# Shaping a nanobody against a Variovorax DUF2591 protein

The target was a DUF2591 domain-containing protein from Variovorax, possibly just one domain of it.

Target sequence: MQIADLSTVALDYWVARAEGLSPVITHEGGEAACRVDSSVYSPSSDWSQGGPLVERHRIMVAWNADHWIAGANSPLDDPRDRIWSGRTALIAAMRAHVASAFGDEV

Starting nanobody: QLQLVESGGGLVQAGGSMRLSCAASRNADLNYTGWHRQAPGKQRELVAKILIVYITYADSVKGRFTISRDNTKNTVYLQMNSLKVEDTAVYYCAAIELNSTKRYWGQGTQVTVSS

Predicted structure:
Amino acid sequence: MQIADLSTVALDYWVARAEGLSPVITHEGGEAACRVDSSVYSPSSDWSQGGPLVERHRIMVAWNADHWIAGANSPLDDPRDRIWSGRTALIAAMRAHVASAFGDEV
Amino acid sequence: QLQLVESGGGLVQAGGSMRLSCAASRNADLNYTGWHRQAPGKQRELVAKILIVYITYADSVKGRFTISRDNTKNTVYLQMNSLKVEDTAVYYCAAIELNSTKRYWGQGTQVTVSS
């Protein structure tokens, strides 16, 4: 699956994997959720969870005309100098984080 | 595929100025654009890049070179002032499309600085 297509629960799952956590997907009442240690893990939609990742991984986030973009800005020509988009700042940021760990696909 | 075409290179005297242009074949979401150079017998090195809104220069060109982008023309520029003989190299434009790790390169343009 292309990282540019990840959203919601699937994106949160791969963010957990990039962080070295052990996520599971649950289906309670027909609603999928990503969980780590039984707690809902939603860094792509919850700033209290996603914000620390943006700061720790020095993820750059900006509004670009009609969508959000995110990426790392390294001082030299670094493979992480890549830009990922999203409908929200956290979606873009979490896609950028997952891509830095796994490349274009998971 | 995105294609990049550099232009503006040539022969210039030391202390002179030159402007390189890099035209993209389409209006892609080019949030990473940059210039690299390769001198004879050396590895290709970053000269300047634009990443989103952040501009970075190699230390050897700071204060002399300016990178800019005109999104209406899908064109990236490198203004080179106070040129030195050591700036002699083939200059390459690079770009990365949004949502991809694939980098595109131009064919290069020769810049020769004579003393």
């Amino acid at each position: 699956m292309q990282i540019a297509d990840l959203s919601t629960v699937a994106l949160d799952y791969w963010v957990a994997r990039a962080e070295g956590l052990s996520p599971v997907i649950t289906h309670e009442g027909g609603e999928a959720a990503c969980r780590v240690d039984s707690s809902v893990y939603s860094p792509s939609s919850d700033w209290s969870q996603g914000g620390p990742l943006v700061e720790r991984h020095r993820i750059m986030v900006a509004w670009n005309a009609d969508h959000w973009i995110a990426g790392a800005n390294s001082p030299l020509d670094d493979p992480r100098d890549r830009i990922w988009s999203g409908r929200t700042a956290l979606i873009a940021a979490m896609r950028a984080h997952v891509a830095s760990a796994f490349g274009d696909e998971v | 595929q995105l294609q990049l075409v550099e232009s503006g290179g040539g022969l210039v005297q030391a202390g002179g100025s030159m402007r390189l242009s890099c035209a993209a074949s389409r209006n892609a979401d080019l949030n990473y654009t940059g210039w690299h150079r390769q001198a004879p017998g050396k590895q290709r090195e970053l000269v300047a890049k634009i990443l989103i809104v952040y501009i970075t220069y190699a230390d050897s060109v700071k204060g002399r070179f300016t990178i800019s982008r005109d999104n209406t023309k899908n064109t990236v520029y490198l203004q080179m002032n106070s040129l030195k003989v050591e700036d002699t190299a083939v200059y390459y434009c690079a770009a990365i499309e949004l949502n991809s790790t694939k980098r595109y390169w131009g064919q290069g343009t020769q810049v020769t600085v004579s003393s």

The target site combined nonpolar side chains (Met60, Ile69, Ile83, Trp84) with charged ones (Asp77, Asp81, Arg82, Asp104). Numbering runs sequentially along each chain, without an antibody scheme. All structures and outcomes here came from computed models of the interface, not from measurement.

Each candidate was made from and compared with the reference, the best design so far, initially the starting nanobody.

## 1. Position 103

With leucine in place of Arg103 in CDR3, predicted affinity was maintained. The arginine had formed a salt bridge with target Asp77 but lay near the like-charged target Arg82, which leucine only grazed. Losing an attraction and a repulsion together may have evened out.

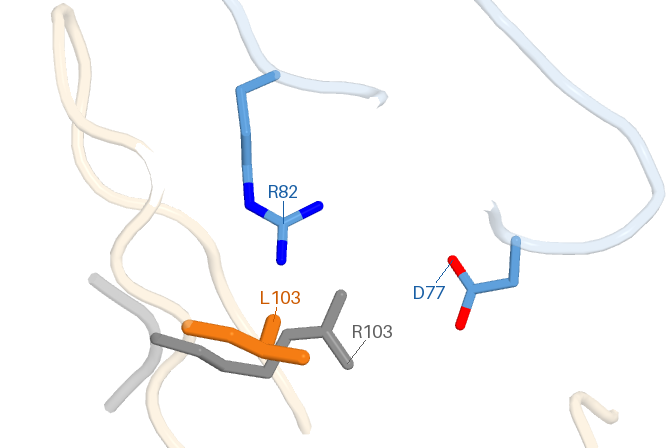
Leucine (orange) in place of Arg103 (gray), with target Asp77 and Arg82 (blue). Each close-up shows one of several predicted models, with close polar atoms joined by dashes; the discussion ignores those that don't recur across predictions.

## 2. Position 49

Glutamate in place of Lys49 in CDR2 produced weaker predicted binding. Lysine had paired with target Asp81 and hydrogen-bonded to the backbone of target Ser74 and Leu76. The candidate could not be placed reliably, but glutamate would be expected to repel the aspartate and forfeit those bonds.

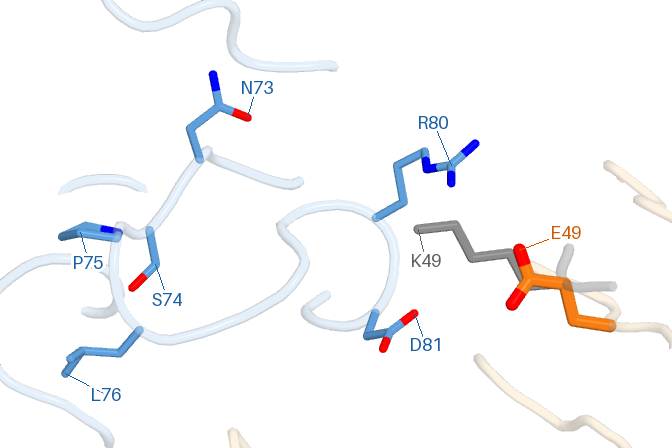
Glutamate in place of Lys49, with target Ser74, Leu76 and Asp81.

## 3. Position 100

The takeaway for glutamate in place of Ser100 in CDR3: modelled binding deteriorated. Serine had only brushed target Arg82, Ile83, Trp84 and Asp104. Repulsion from that aspartate is plausible, though no dependable structure emerged to show it.

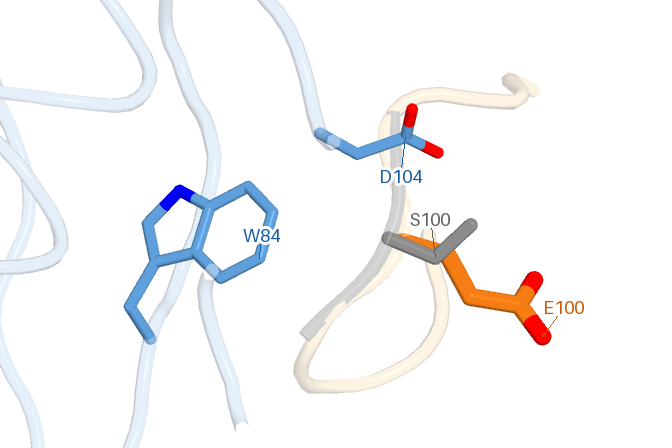
Glutamate in place of Ser100, with target Trp84 and Asp104.

## 4. Position 52

Histidine in place of Ile52 in CDR2 was neutral for predicted binding. Isoleucine had rested against target Met60, Ile69 and Ile83, whereas histidine hydrogen-bonded to target Asn64. The nanobody shifted, its Tyr32 and Ser100 gaining hydrogen bonds while its His36 lost one, so new polar contacts perhaps offset the lost packing.

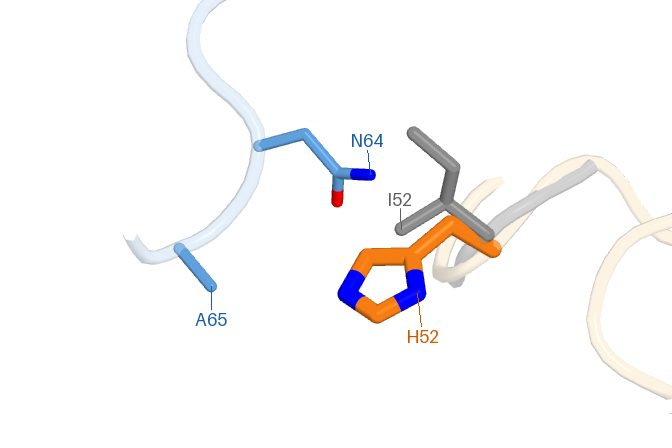
Histidine in place of Ile52, with target Asn64 and Ala65, the old binder laid onto the new pose.

## 5. Positions 98 and 99

With phenylalanine in place of Leu98 and tyrosine in place of Asn99, both in CDR3, predicted affinity decreased sharply. Leucine had nestled against target His67, Ile83, Trp84 and Ser85, while asparagine had hydrogen-bonded to target Ile83 and Ser85. Two aromatic rings may have crowded this stretch, but the binding geometry was uncertain and neither mutation could be blamed alone.

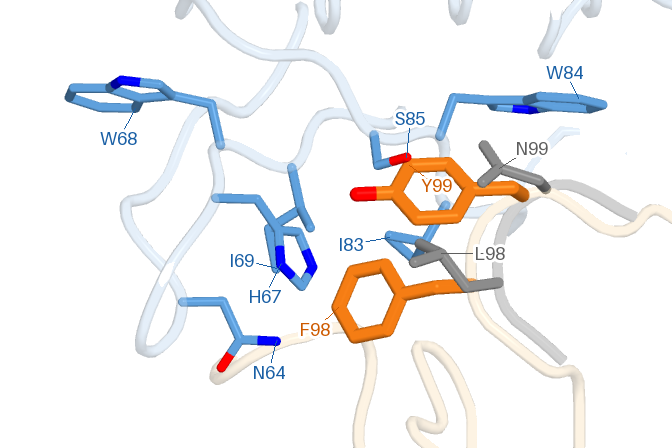
Phenylalanine and tyrosine in place of Leu98 and Asn99, laid onto the reference pose, with target His67, Ile83, Trp84 and Ser85.

## 6. Position 54

Asparagine in place of Tyr54 in CDR2 left computed binding essentially unaltered. It kept the contact with target Met60 and added a hydrogen bond to target Asn73. Hydrogen bonds lost elsewhere, by binder His36 and Thr101, may have cancelled any gain.

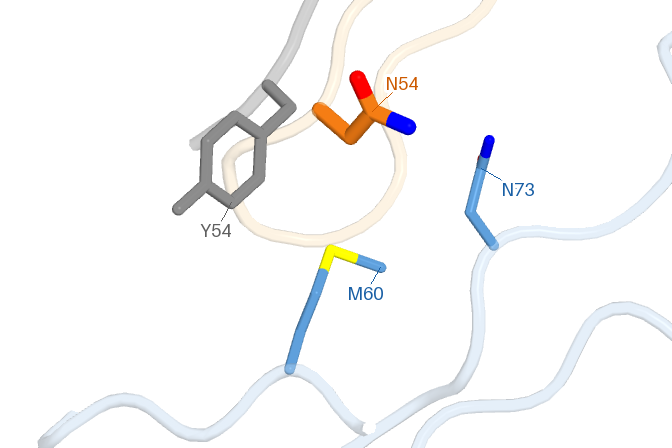
Asparagine in place of Tyr54, with target Met60 and Asn73.

## 7. Positions 100 and 103

For tyrosine in place of Ser100 together with glutamine in place of Arg103, the prediction was that binding deteriorated. The pair enlarged a lightly engaged CDR3 residue and removed the charge that had paired with target Asp77. Without a trustworthy model of the complex, the cause stayed unresolved.

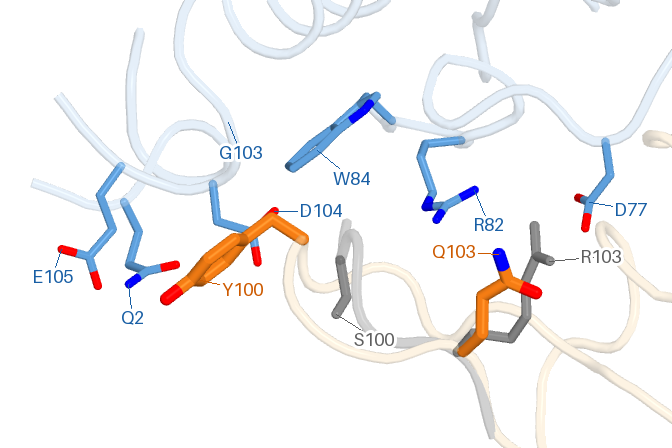
Tyrosine and glutamine in place of Ser100 and Arg103, laid onto the reference pose, with target Asp77, Arg82, Trp84 and Asp104.

## 8. Positions 51 and 54

Valine in place of Leu51 with tryptophan in place of Tyr54 helped predicted binding, and this CDR2 candidate replaced the starting nanobody as the reference. Valine kept leucine's contacts with target Asn73 and Ile83 but gave up target Met60 and Asp81. Tryptophan, like tyrosine, lay against target Met60. A broader ring beside a smaller neighbour may have suited that nonpolar surface, although neither mutation was tested alone.

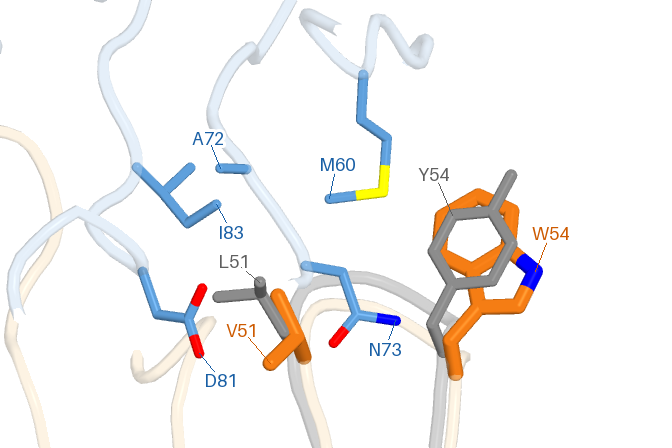
Valine and tryptophan in place of Leu51 and Tyr54, with target Met60, Asn73, Asp81 and Ile83.

## 9. Position 51

With methionine in place of Val51, predicted affinity decreased. The longer side chain retained target Asn73 and Ile83 and also reached target Gly71, Ala72, Asp81 and Arg82. More contact need not mean a better fit: methionine may have been cramped, or costly to hold still.

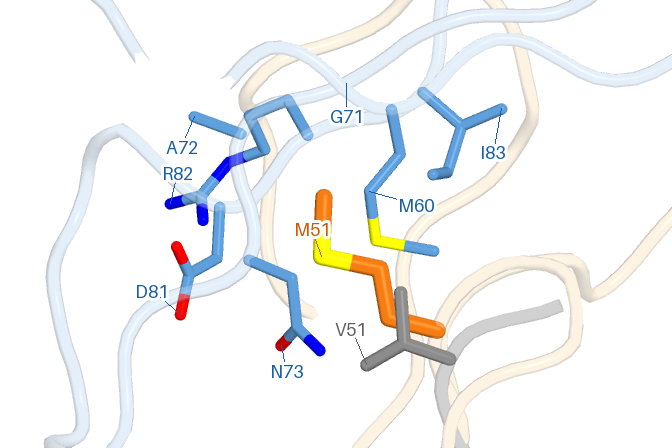
Methionine in place of Val51, with target Gly71 to Asn73 and Asp81 to Ile83.

## 10. Position 31

Serine in place of Asn31 in CDR1 produced tighter modelled binding and was carried forward. Both residues touched target Ile83, and binder Ile52 and Leu98 actually lost some packing, so the contacts did not explain the gain.

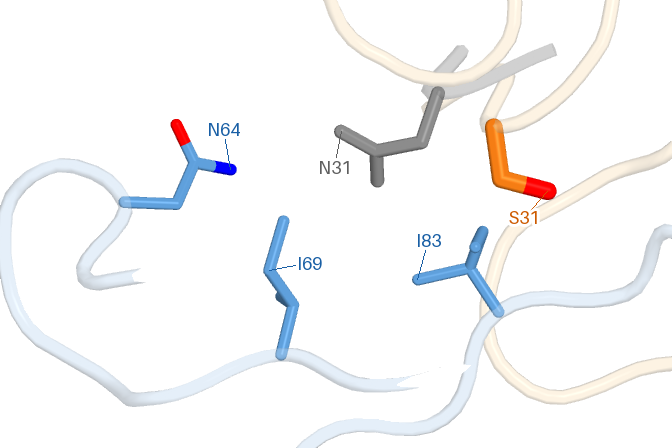
Serine in place of Asn31, with target Asn64, Ile69 and Ile83.

## 11. Position 101

The takeaway for tyrosine in place of Thr101 in CDR3: predicted binding deteriorated greatly. Threonine had hydrogen-bonded through its backbone to target Arg82 and Asp104, and through its hydroxyl to the same aspartate. Tyrosine merely leaned on target Arg82, suggesting that its long ring could not stand in for a hydroxyl held close to the backbone.

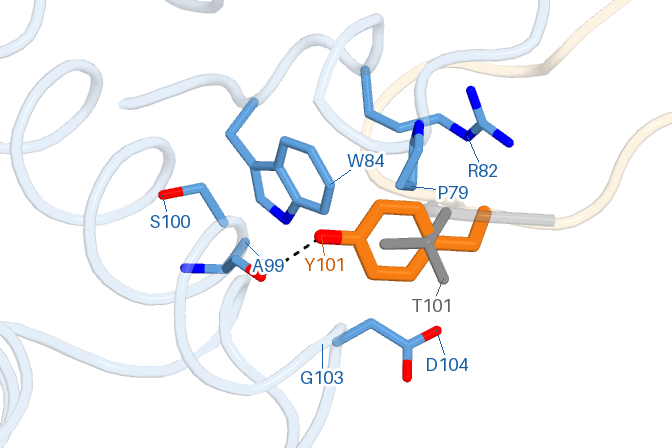
Tyrosine in place of Thr101, with target Pro79, Arg82, Trp84 and Asp104.

## 12. Positions 28 and 99

Valine in place of Ala28 in CDR1 with glycine in place of Asn99 in CDR3 hurt computed binding. Neither residue at position 28 made lasting contact with the target. Glycine preserved the backbone hydrogen bond with target Ile83 but lost the bonds to target Ser85 and the packing against target Ala4 and Trp84. That made glycine the likelier cause, though it was not isolated.

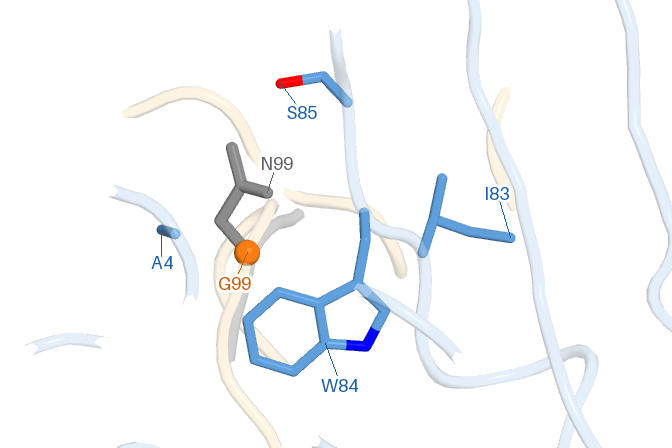
Glycine in place of Asn99, with target Ala4, Ile83, Trp84 and Ser85.

## 13. Position 100

With tyrosine in place of Ser100 on its own, predicted affinity increased, giving a new reference. Like serine, tyrosine only skimmed target Arg82, Trp84 and Asp104, and it traded target Ile83 for Gln2. Such faint contacts offered little explanation. The result cast suspicion on the glutamine in candidate 7, although the reference had also changed since then.

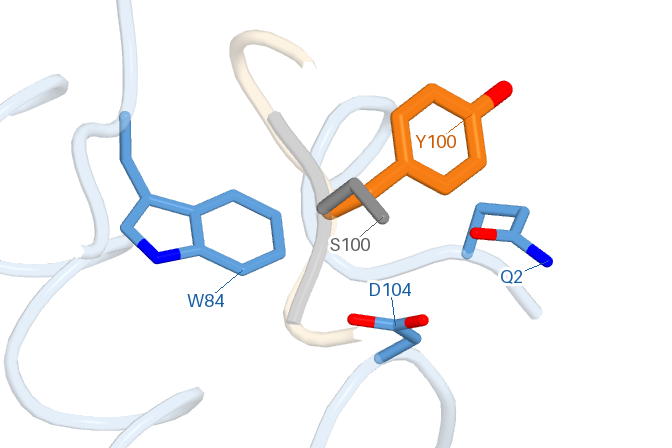
Tyrosine in place of Ser100, with target Gln2, Trp84 and Asp104.

## 14. Position 33

Methionine in place of Thr33 in CDR1 produced tighter predicted binding and joined the reference. Neither residue engaged the target consistently, so the effect was presumably indirect, perhaps through support of the binding loops.

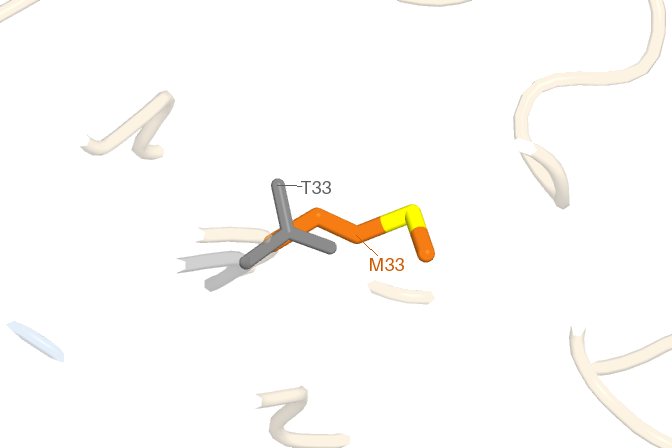
Methionine in place of Thr33, with no target residue near enough to draw.

## 15. Position 101

For tyrosine in place of Thr101 on the updated reference, modelled binding again deteriorated, though less steeply. The backbone hydrogen bonds to target Arg82 and Asp104 survived, but binder Trp54 lost its contact with target Ala62 and Ile69. The side-chain bond to target Asp104 vanished in both attempts, making it a plausible shared cause.

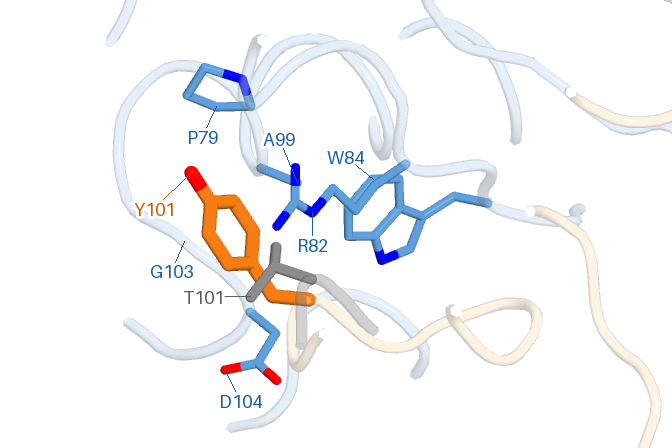
Tyrosine in place of Thr101, with target Arg82, Gly103 and Asp104.

## 16. Position 31

Asparagine in place of Ser31, restoring the starting residue, hurt predicted binding badly. Both side chains met target Ile83, while binder Trp54 lost contact with target Ile69. That hardly explained so large a drop, but the preference for serine agreed with candidate 10.

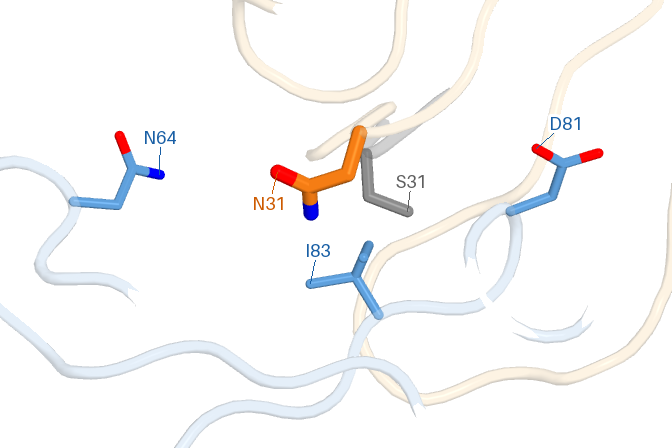
Asparagine in place of Ser31, with target Asn64, Asp81 and Ile83.

## What the target wants from a binder

Candidate 14 was the best overall, with a confidently modelled interface and far better predicted binding than the start. It carried Ser31, Met33, Val51, Trp54 and Tyr100.

Final nanobody: QLQLVESGGGLVQAGGSMRLSCAASRNADLSYMGWHRQAPGKQRELVAKIVIVWITYADSVKGRFTISRDNTKNTVYLQMNSLKVEDTAVYYCAAIELNYTKRYWGQGTQVTVSS

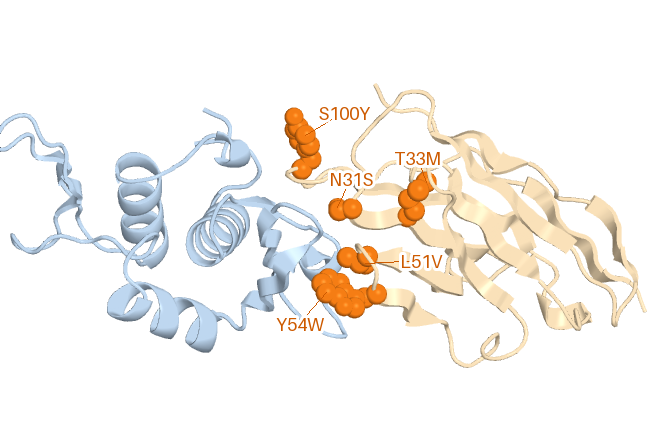
The final complex, with the target pale blue, the binder pale orange and side chains that differ from the start as orange spheres.

The predictions favored a CDR3 with Leu98 against target Ile83 to Ser85 and short polar side chains nearby: Asn99 bonding to target Ser85, and Thr101 to target Asp104. In CDR2 they favored a positive Lys49 facing target Asp81, with compact Val51, Ile52 and broad Trp54 covering the target's nonpolar Met60, Ala62, Ile69 and Ile83. Binder Ser31, Met33 and Tyr100 were preferred for less evident reasons, while positions 52, 54 and 103 each tolerated a different chemistry in the starting design.

The models argued against glutamate at binder position 49 or 100, methionine at 51, tyrosine at 101 and asparagine at 31. They also disfavored both combinations that replaced Asn99, and the one that placed glutamine at 103.